# Reading the interface of a minibinder for a mycofactocin system regulator

The target is a mycofactocin system transcriptional regulator from Actinomycetota, possibly a single domain of it.

Target sequence: MNGGRPPATSCGELERLGFDMFARQGFDHTTVDDIAAVAGIGRRTFFRYFASKNDLVWGDFGGHLARLERLLAVSDPALPPMDALRRAVIEFNRFDPAEVPWHRQRMKLILTVPTLQADATLRYAAWRRIVTGFVATRAGLPPSHMTPRLVGHAALGAALTAYECWLADADADLAALLDEAVRRLADGLTATP

Starting design: MKEKVLDFIKRRLSRDLPDYEKQDEVREELRKAIDEASPEDAAAIHAAIKEAADQGYLRPIPI

The two are predicted to dock like this:
């Protein structure tokens, strides 16, 4: 039985093993070689599944962002833009309660590990551009205008704040926190000074 | 019920080549099934989702 080897692993198995190791010994103290060894594969084989240790944490975030763009594009044009955005952000972050432990672990890494925070800067710029484009279209303004750019930045801040609150409280409801954060933002944008 | 739902997930999704659009479709179908189910059947569906996620068929979605 030493002939051709069946596929030893999968993206999902590498994620499981990697996240288990990150929890036990820390992200920075876990190498690609460590994960590959536990998975019973070589370093080169790991890179066929993920381009980097960081990409193991992010998965296909670019593909995921396409969903946010679609949710906004099909949103009800009769809704105020901030209500449509609020609903889209909540739906974009919807997942089954059984997935919560994985999601909490992934988001804790992204928001606290310095190299992942650096990646987040670039990836969340793409997130902001989607929101900015949506608001610009709804308002009949160029995307470079201050208003849609402000909403893009503020919406990201609201979403990140909701996640920080969520990670700090094991019993918190993420959808409720996202709803509250975006509603407060919307109220501030329409409130008289 | 759990085993049937897990088989459904495994037929629709691949842990080798993740496809978030297909995952979203499956999540929506399972959400509807949970909404219509008895508490016992809903628990079985949640258990199937947990096992599928643990096996890498479903991925947590970042912001």
């Amino acid at each position: 039985m030493n002939g051709g080897r069946p596929p030893a692993t999968s993206c999902g198995e590498l994620e499981r093993l990697g996240f288990d190791m990150f929890a036990r010994q820390g992200f920075d103290h876990t190498t690609v070689d460590d994960i590959a060894a536990v998975a019973g594969i070589g370093r080169r084989t790991f890179f066929r599944y993920f381009a980097s240790k960081n990409d193991l944490v992010w998965g296909d975030f670019g593909g995921h962002l396409a969903r946010l763009e679609r949710l906004l594009a099909v949103s009800d044009p009769a809704l105020p833009p901030m209500d449509a955005l609020r609903r889209a952000v909540i739906e974009f972050n919807r997942f089954d309660p059984a997935e919560v432990p994985w999601h909490r672990q992934r988001m804790k890494l992204i928001l606290t590990v310095p190299t992942l925070q650096a990646d987040a800067t670039l990836r969340y710029a793409a997130w902001r551009r989607i929101v900015t484009g949506f608001v610009a279209t709804r308002a009949g303004l160029p995307p470079s205008h201050m208003t849609p750019r402000l909403v893009g930045h503020a919406a990201l801040g609201a979403a990140l704040t909701a996640y920080e609150c969520w990670l700090a409280d094991a019993d918190a409801d993420l959808a409720a926190l996202l709803d509250e954060a975006v509603r407060r933002l919307a109220d501030g944008l329409t409130a008289t000074p | 019920m759990k085993e049937k739902v897990l088989d459904f997930i495994k037929r629709r999704l691949s842990r080798d080549l993740p496809d978030y659009e297909k995952q979203d479709e499956v999540r929506e179908e399972l959400r509807k099934a949970i909404d219509e189910a008895s508490p016992e059947d809903a628990a079985a569906i949640h258990a199937a989702i947990k096992e599928a996620a643990d096996q890498g068929y479903l991925r947590p979605i970042p912001i």

The binder is a helical protein of 63 residues. Its second helix lies against the target's Arg67 and Glu99, its third runs along the target's Asp96 to Trp102, and an earlier loop meets the target's Gly12. The C-terminal tail ends among the target's Met107, Tyr124, Trp127, Leu160 and Tyr163.

Every structure and outcome here is computed, and none has been measured. Each variant is built from, and compared with, the best design so far, called the working design. Substitutions always refer to the binder.

## 1. Ile63Leu

What happens when the last residue, Ile63, becomes its isomer leucine?

Result: Predicted binding is improved, and Leu63 is kept. It stays in the same hydrophobic pocket, newly reaches the target's Ala159, and trades packing against Trp127 for a backbone hydrogen bond to it. Leucine branches farther from the backbone, which may let the end of the chain seat better.

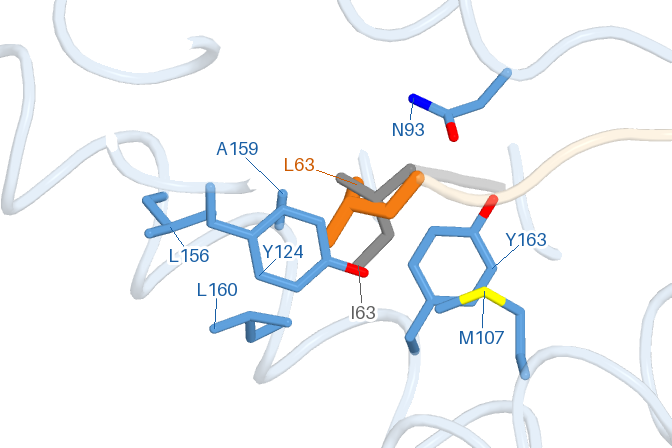
Ile63Leu, with the old side chain in gray, the new one in orange and target residues, including Tyr124, Ala159 and Tyr163, in blue. In every panel, a dashed line is a polar contact in that particular model; the text goes by what most predictions agree on, which may be fewer bonds.

## 2. Arg59Gln

How does the tail respond to a neutral glutamine in place of Arg59?

Result: The predicted effect is strongly positive, and Gln59 is kept. Arginine forms a salt bridge with the target's Glu15 and touches Gly12 and Trp102, whereas glutamine simply rests against Glu15. Elsewhere, binder Leu58 gains contact with the target's Glu99, and binder Leu63 a backbone hydrogen bond to Asn93. The benefit may come from the whole tail resettling, since the local contacts alone do not explain it.

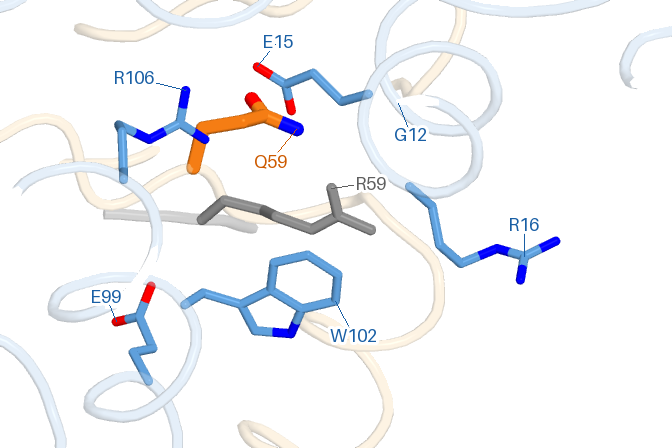
Arg59Gln beside the target's Glu15, Trp102 and Arg106.

## 3. Arg31Leu + His46Phe

What follows when Arg31 in helix 2 and His46 in helix 3 both turn hydrophobic?

Result: Predicted binding is greatly reduced, and the pair is dropped. In the working design, Arg31 pairs with the target's Glu91 and His46 hydrogen-bonds to its Asp96. Neither replacement can serve these acidic partners, a plausible cause. However, the variant cannot be placed reliably, and the two effects cannot be separated.

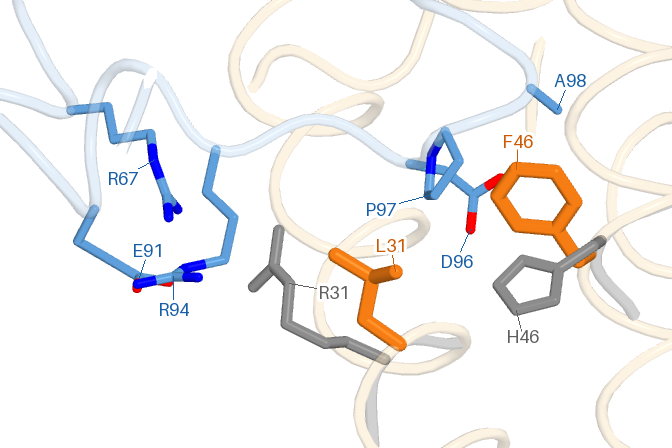
Arg31Leu + His46Phe, laid onto the earlier design's pose, near the target's Glu91, Arg94 and Asp96.

## 4. Pro62Ala

What does exchanging the tail's Pro62 for alanine do?

Result: The predicted effect is positive, so Ala62 joins the working design. Proline touches the target's Phe95, His103, Met107 and Tyr163, while alanine nestles against Phe92, Asn93 and Phe95. Next door, binder Ile61 gains the target's Trp58 and Ile110. Removing the ring probably frees the backbone to fit both side chains into place.

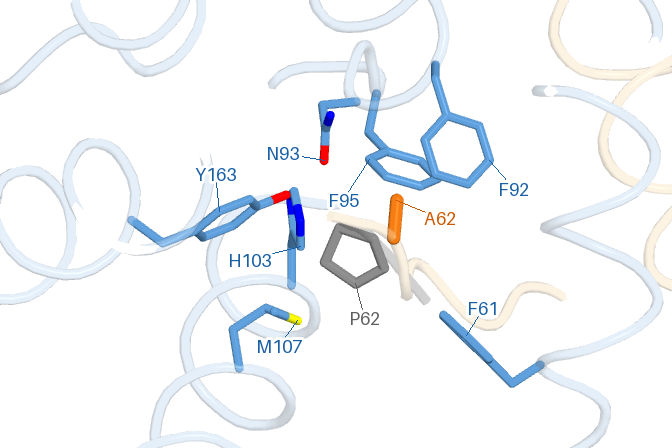
Pro62Ala among the target's Phe92, Asn93, Phe95 and His103.

## 5. Ala62Val

And if the same position takes valine?

Result: Predicted binding is sharply reduced, and Ala62 stays. Valine leaves the target's Phe92, Asn93 and Phe95 for Trp58, Phe61, Arg106 and Ile110, the surface that binder Ile61 otherwise uses. Binder Asp54 also loses its hydrogen bond to the target's Trp102. The branched side chain seems too bulky for alanine's niche, shifting the tail out of register.

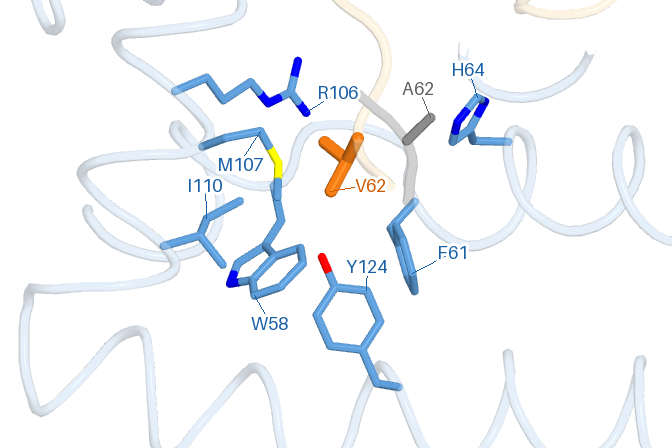
Ala62Val with the target's Trp58, Phe61, Arg106 and Ile110.

## 6. Ala53Trp

What comes of replacing Ala53 in helix 3 with tryptophan?

Result: The predicted effect is strongly negative, so Ala53 remains. Alanine only grazes the target's Glu99 and Trp102, and with tryptophan no dependable binding arrangement emerges. Crowding is a reasonable guess, because light contact need not mean there is room to fill.

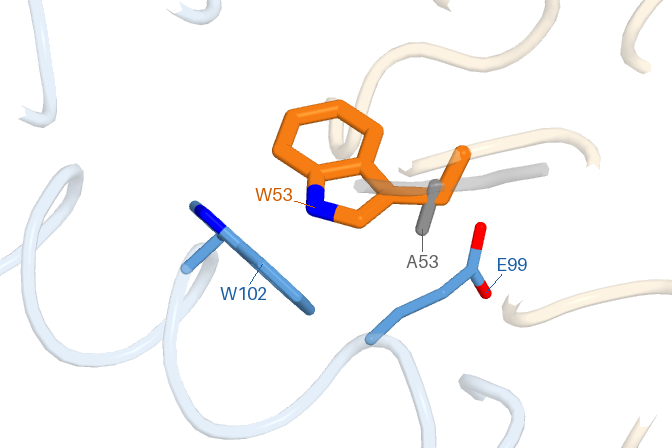
Ala53Trp near the target's Glu99 and Trp102.

## 7. Gln59Arg + Leu63Ile

How do the original residues at 59 and 63 fare now that Ala62 is present?

Result: Predicted binding is reduced, and Gln59 and Leu63 stay. Arg59 restores the salt bridge to the target's Glu15, but gives up glutamine's packing against Arg106 and puts a positive charge near it. Ile63 remains in the pocket but loses the target's Leu156. Either could contribute, in line with the earlier single substitutions.

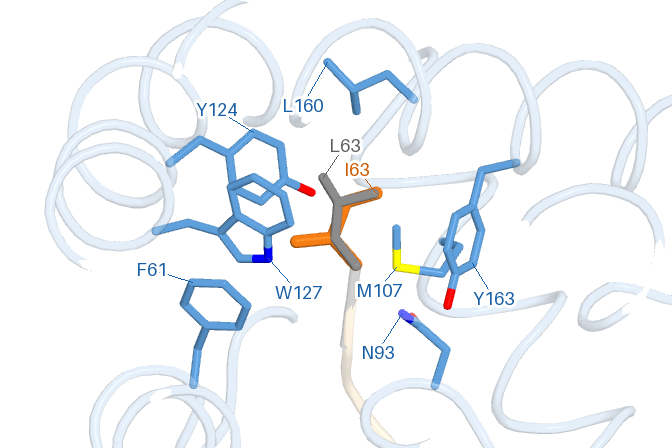
Leu63Ile amid the target's Phe61, Tyr124, Trp127 and Tyr163.

## 8. Arg27Gln

What does glutamine do in place of Arg27 in helix 2?

Result: There is a large negative effect on predicted binding, and Arg27 is retained. Arginine lies against the target's Phe95 and forms a salt bridge with Glu99. Glutamine manages only a hydrogen bond to Glu99, and contacts around binder Arg15 shift as well. Unlike position 59, this site appears to need arginine's reach and charge.

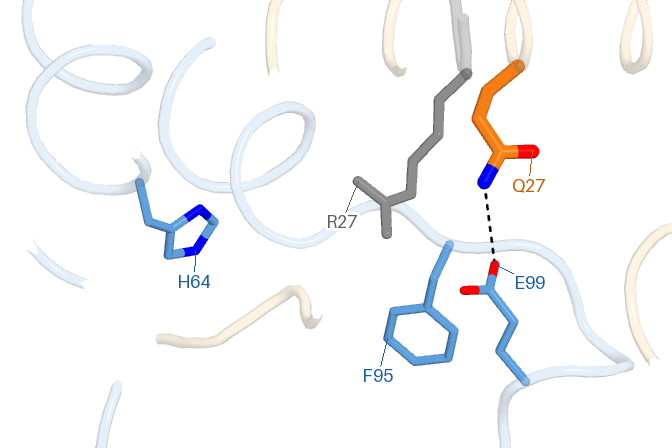
Arg27Gln facing the target's Phe95 and Glu99.

## 9. Asp24Tyr + Glu28Tyr

What if two acidic residues of helix 2 both become tyrosine?

Result: Predicted binding is much reduced, and neither is kept. Tyr24 leans on the target's Arg67 as aspartate does, and Tyr28 merely brushes Glu91, where glutamate has no lasting contact. Meanwhile binder Arg27 loses the target's Phe95, and binder Ile49 loses Ala98. The rings may displace the helices while adding little, though neither can be singled out.

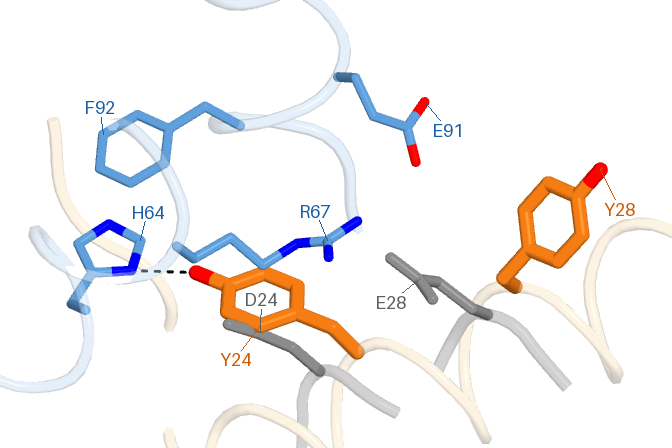
Asp24Tyr + Glu28Tyr near the target's Arg67 and Glu91.

## 10. Ile34Leu

How does an isomer swap play out at Ile34 in helix 2?

Result: Predicted binding is essentially unchanged, and Ile34 stays. Both side chains only skim the target's Asp96, so this peripheral position seems indifferent to where the branch lies.

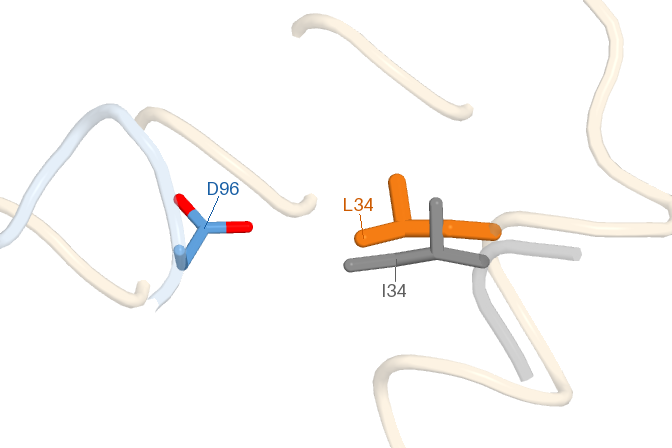
Ile34Leu beside the target's Asp96.

## 11. Asp54Asn

What happens when Asp54 in helix 3 becomes its neutral amide?

Result: The predicted effect is strongly negative, so Asp54 is retained. Aspartate hydrogen-bonds to the target's Trp102, while asparagine loses that bond and just grazes Arg16. Binder Ile61 also loses its backbone bond to the target's His64. A carboxylate is a stronger acceptor than an amide, which may explain why similar shape is not enough.

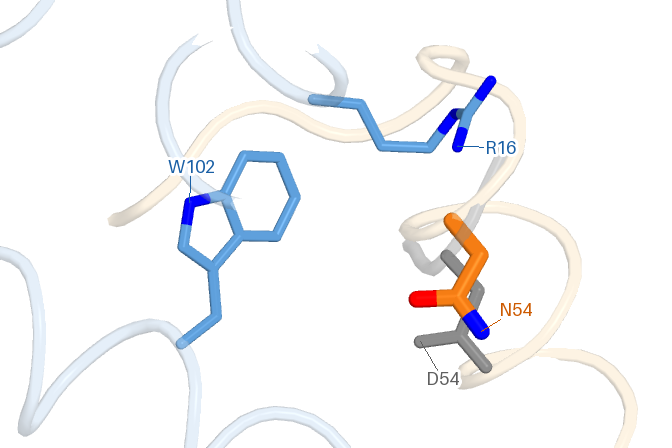
Asp54Asn with the target's Arg16 and Trp102.

## 12. Pro18Tyr + Asp24Asn

What is the effect of tyrosine at loop position 18 together with asparagine at 24 in helix 2?

Result: Predicted binding is improved, and both are carried forward. Pro18 touches only the target's Cys11. Tyrosine extends to Phe50 and Gly59, and hydrogen-bonds to Glu15 and the backbone of Cys11. Asn24 keeps aspartate's contact with the target's Arg67. The contacts point toward tyrosine, whose ring and hydroxyl suit this mixed surface, but no variant tests it alone.

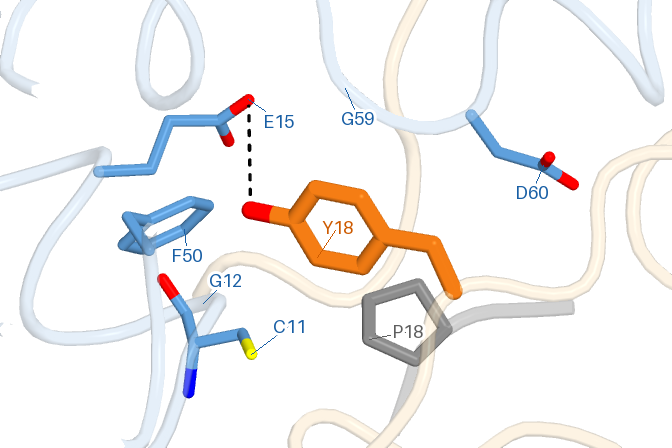
Pro18Tyr among the target's Cys11, Glu15, Phe50 and Gly59.

## 13. Pro60Ser + Ala62Pro

What if the tail's proline moves from 60 to 62, leaving serine behind?

Result: Predicted binding is heavily reduced, and the pair is discarded. Ser60 hydrogen-bonds to the target's His103 but loses proline's contacts with Glu99, Trp102 and Arg106. Pro62 leaves the niche at the target's Phe92, Asn93 and Phe95 and makes only glancing contacts. Both positions lose packing, so both may contribute.

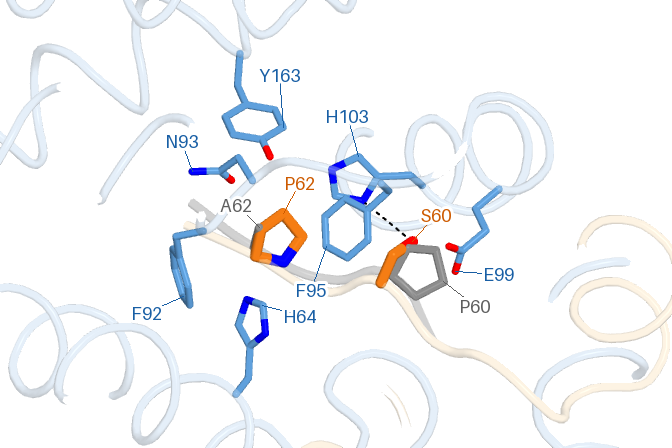
Pro60Ser + Ala62Pro near the target's Phe92, Phe95 and His103.

## 14. Arg15Gly + Pro60Tyr

How does the design take glycine at loop position 15 with tyrosine at 60?

Result: The predicted effect is severely negative, and neither is adopted. The variant has no trustworthy placement on the target. In the working design, Arg15 makes backbone hydrogen bonds to the target's Cys11 and Gly12, and Pro60 fits against Phe95, Trp102 and His103. Glycine might loosen the loop, or tyrosine might overfill proline's site.

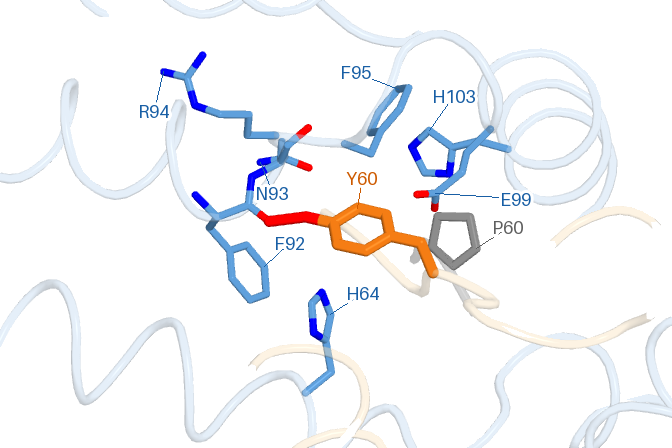
Pro60Tyr with the target's Phe95, Glu99 and His103.

## 15. Pro60Ser

What does serine at 60 do by itself?

Result: Predicted binding is reduced, so Pro60 stays. Serine makes backbone hydrogen bonds to the target's His103 and Arg106 but loses Glu99 and Trp102, and binder Gln59 loses its packing too. Proline's compact, rigid ring probably organizes this stretch. The loss is smaller than in variant 13, suggesting that Pro62 adds to the harm there.

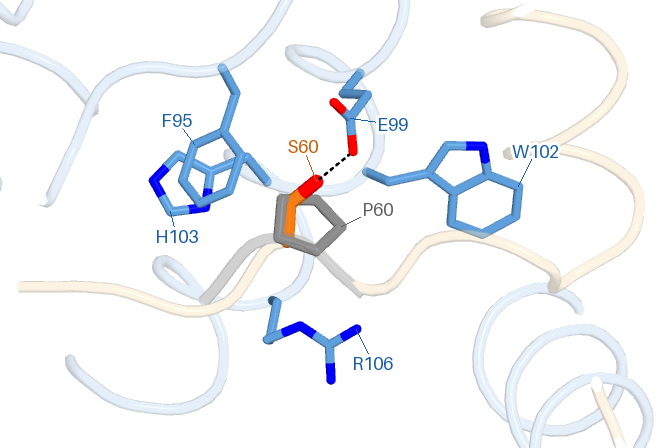
Pro60Ser near the target's Trp102, His103 and Arg106.

## 16. Tyr20Phe + Leu63Phe

What happens with phenylalanine at both 20 in helix 2 and 63 at the tail's end?

Result: The predicted effect is strongly negative, and Tyr20 and Leu63 remain. Phe20 shifts from the target's Asp60 toward Gly63 and Arg67. Phe63 touches more of the pocket, but leucine's backbone bonds to the target's Asn93 and Trp127 give way to one with Tyr124. Binder Ile61 also loses the target's Trp58. The larger ring may unseat the tail, though the missing hydroxyl at 20 could matter too.

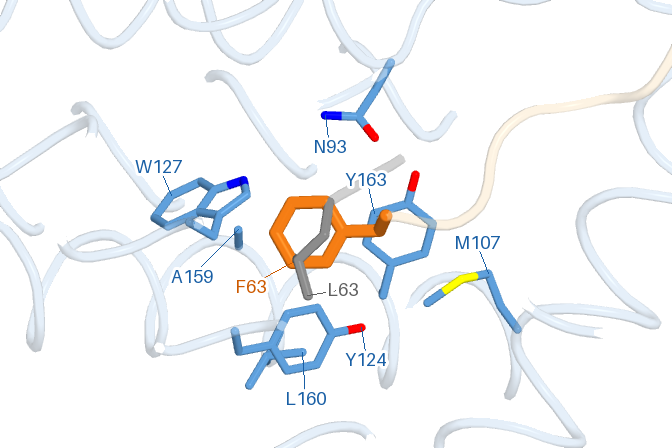
Leu63Phe amid the target's Asn93, Tyr124, Trp127 and Tyr163.

## 17. Ile61Tyr

How does tyrosine compare with isoleucine at tail position 61?

Result: Predicted binding is greatly reduced, and Ile61 stays. Isoleucine fits against the target's Trp58, Phe61, Arg106 and Ile110, with a backbone hydrogen bond to His64. Tyrosine leaves that patch, rests on His64 and bonds through its backbone to His103. The long, flat ring apparently cannot fit where the compact aliphatic side chain does.

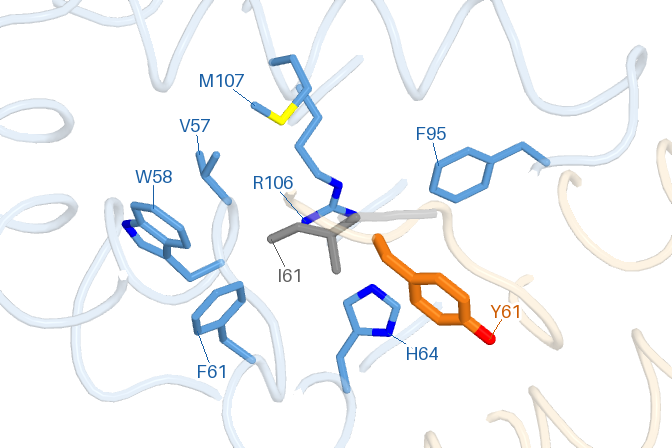
Ile61Tyr near the target's Trp58, Phe61 and His64.

## What this target wants from a binder

The best design is variant 12, which carries Pro18Tyr + Asp24Asn + Arg59Gln + Pro62Ala + Ile63Leu. Its predicted binding is greatly improved over the start, and its interface is modelled with confidence.

Final design: MKEKVLDFIKRRLSRDLYDYEKQNEVREELRKAIDEASPEDAAAIHAAIKEAADQGYLQPIAL

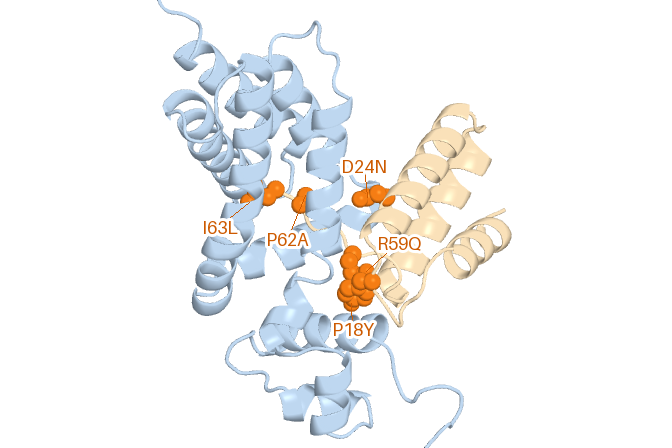
The final complex, with the target in pale blue, the binder in pale orange and side chains that differ from the start as orange spheres.

The predictions favor a closely fitted tail: neutral Gln59 between the target's Glu15 and Arg106, rigid Pro60 against Trp102 and His103, aliphatic Ile61 on Trp58 and Phe61, small Ala62 by Phe92 and Phe95, and Leu63 in the pocket around Tyr124 and Tyr163.

On the helices, they favor positive Arg27 opposite the target's Glu99 and the Asp54 carboxylate at Trp102. Support for binder Tyr18, Asn24, Arg31 and His46 is less direct, since each is tested only in combination.

The predictions disfavor extra bulk at binder positions 53, 61 and 62, and neutral amides at 27 and 54. Neither a new salt bridge nor a wider spread of contacts guarantees better predicted binding, so each substitution is best judged together with how its neighbours settle.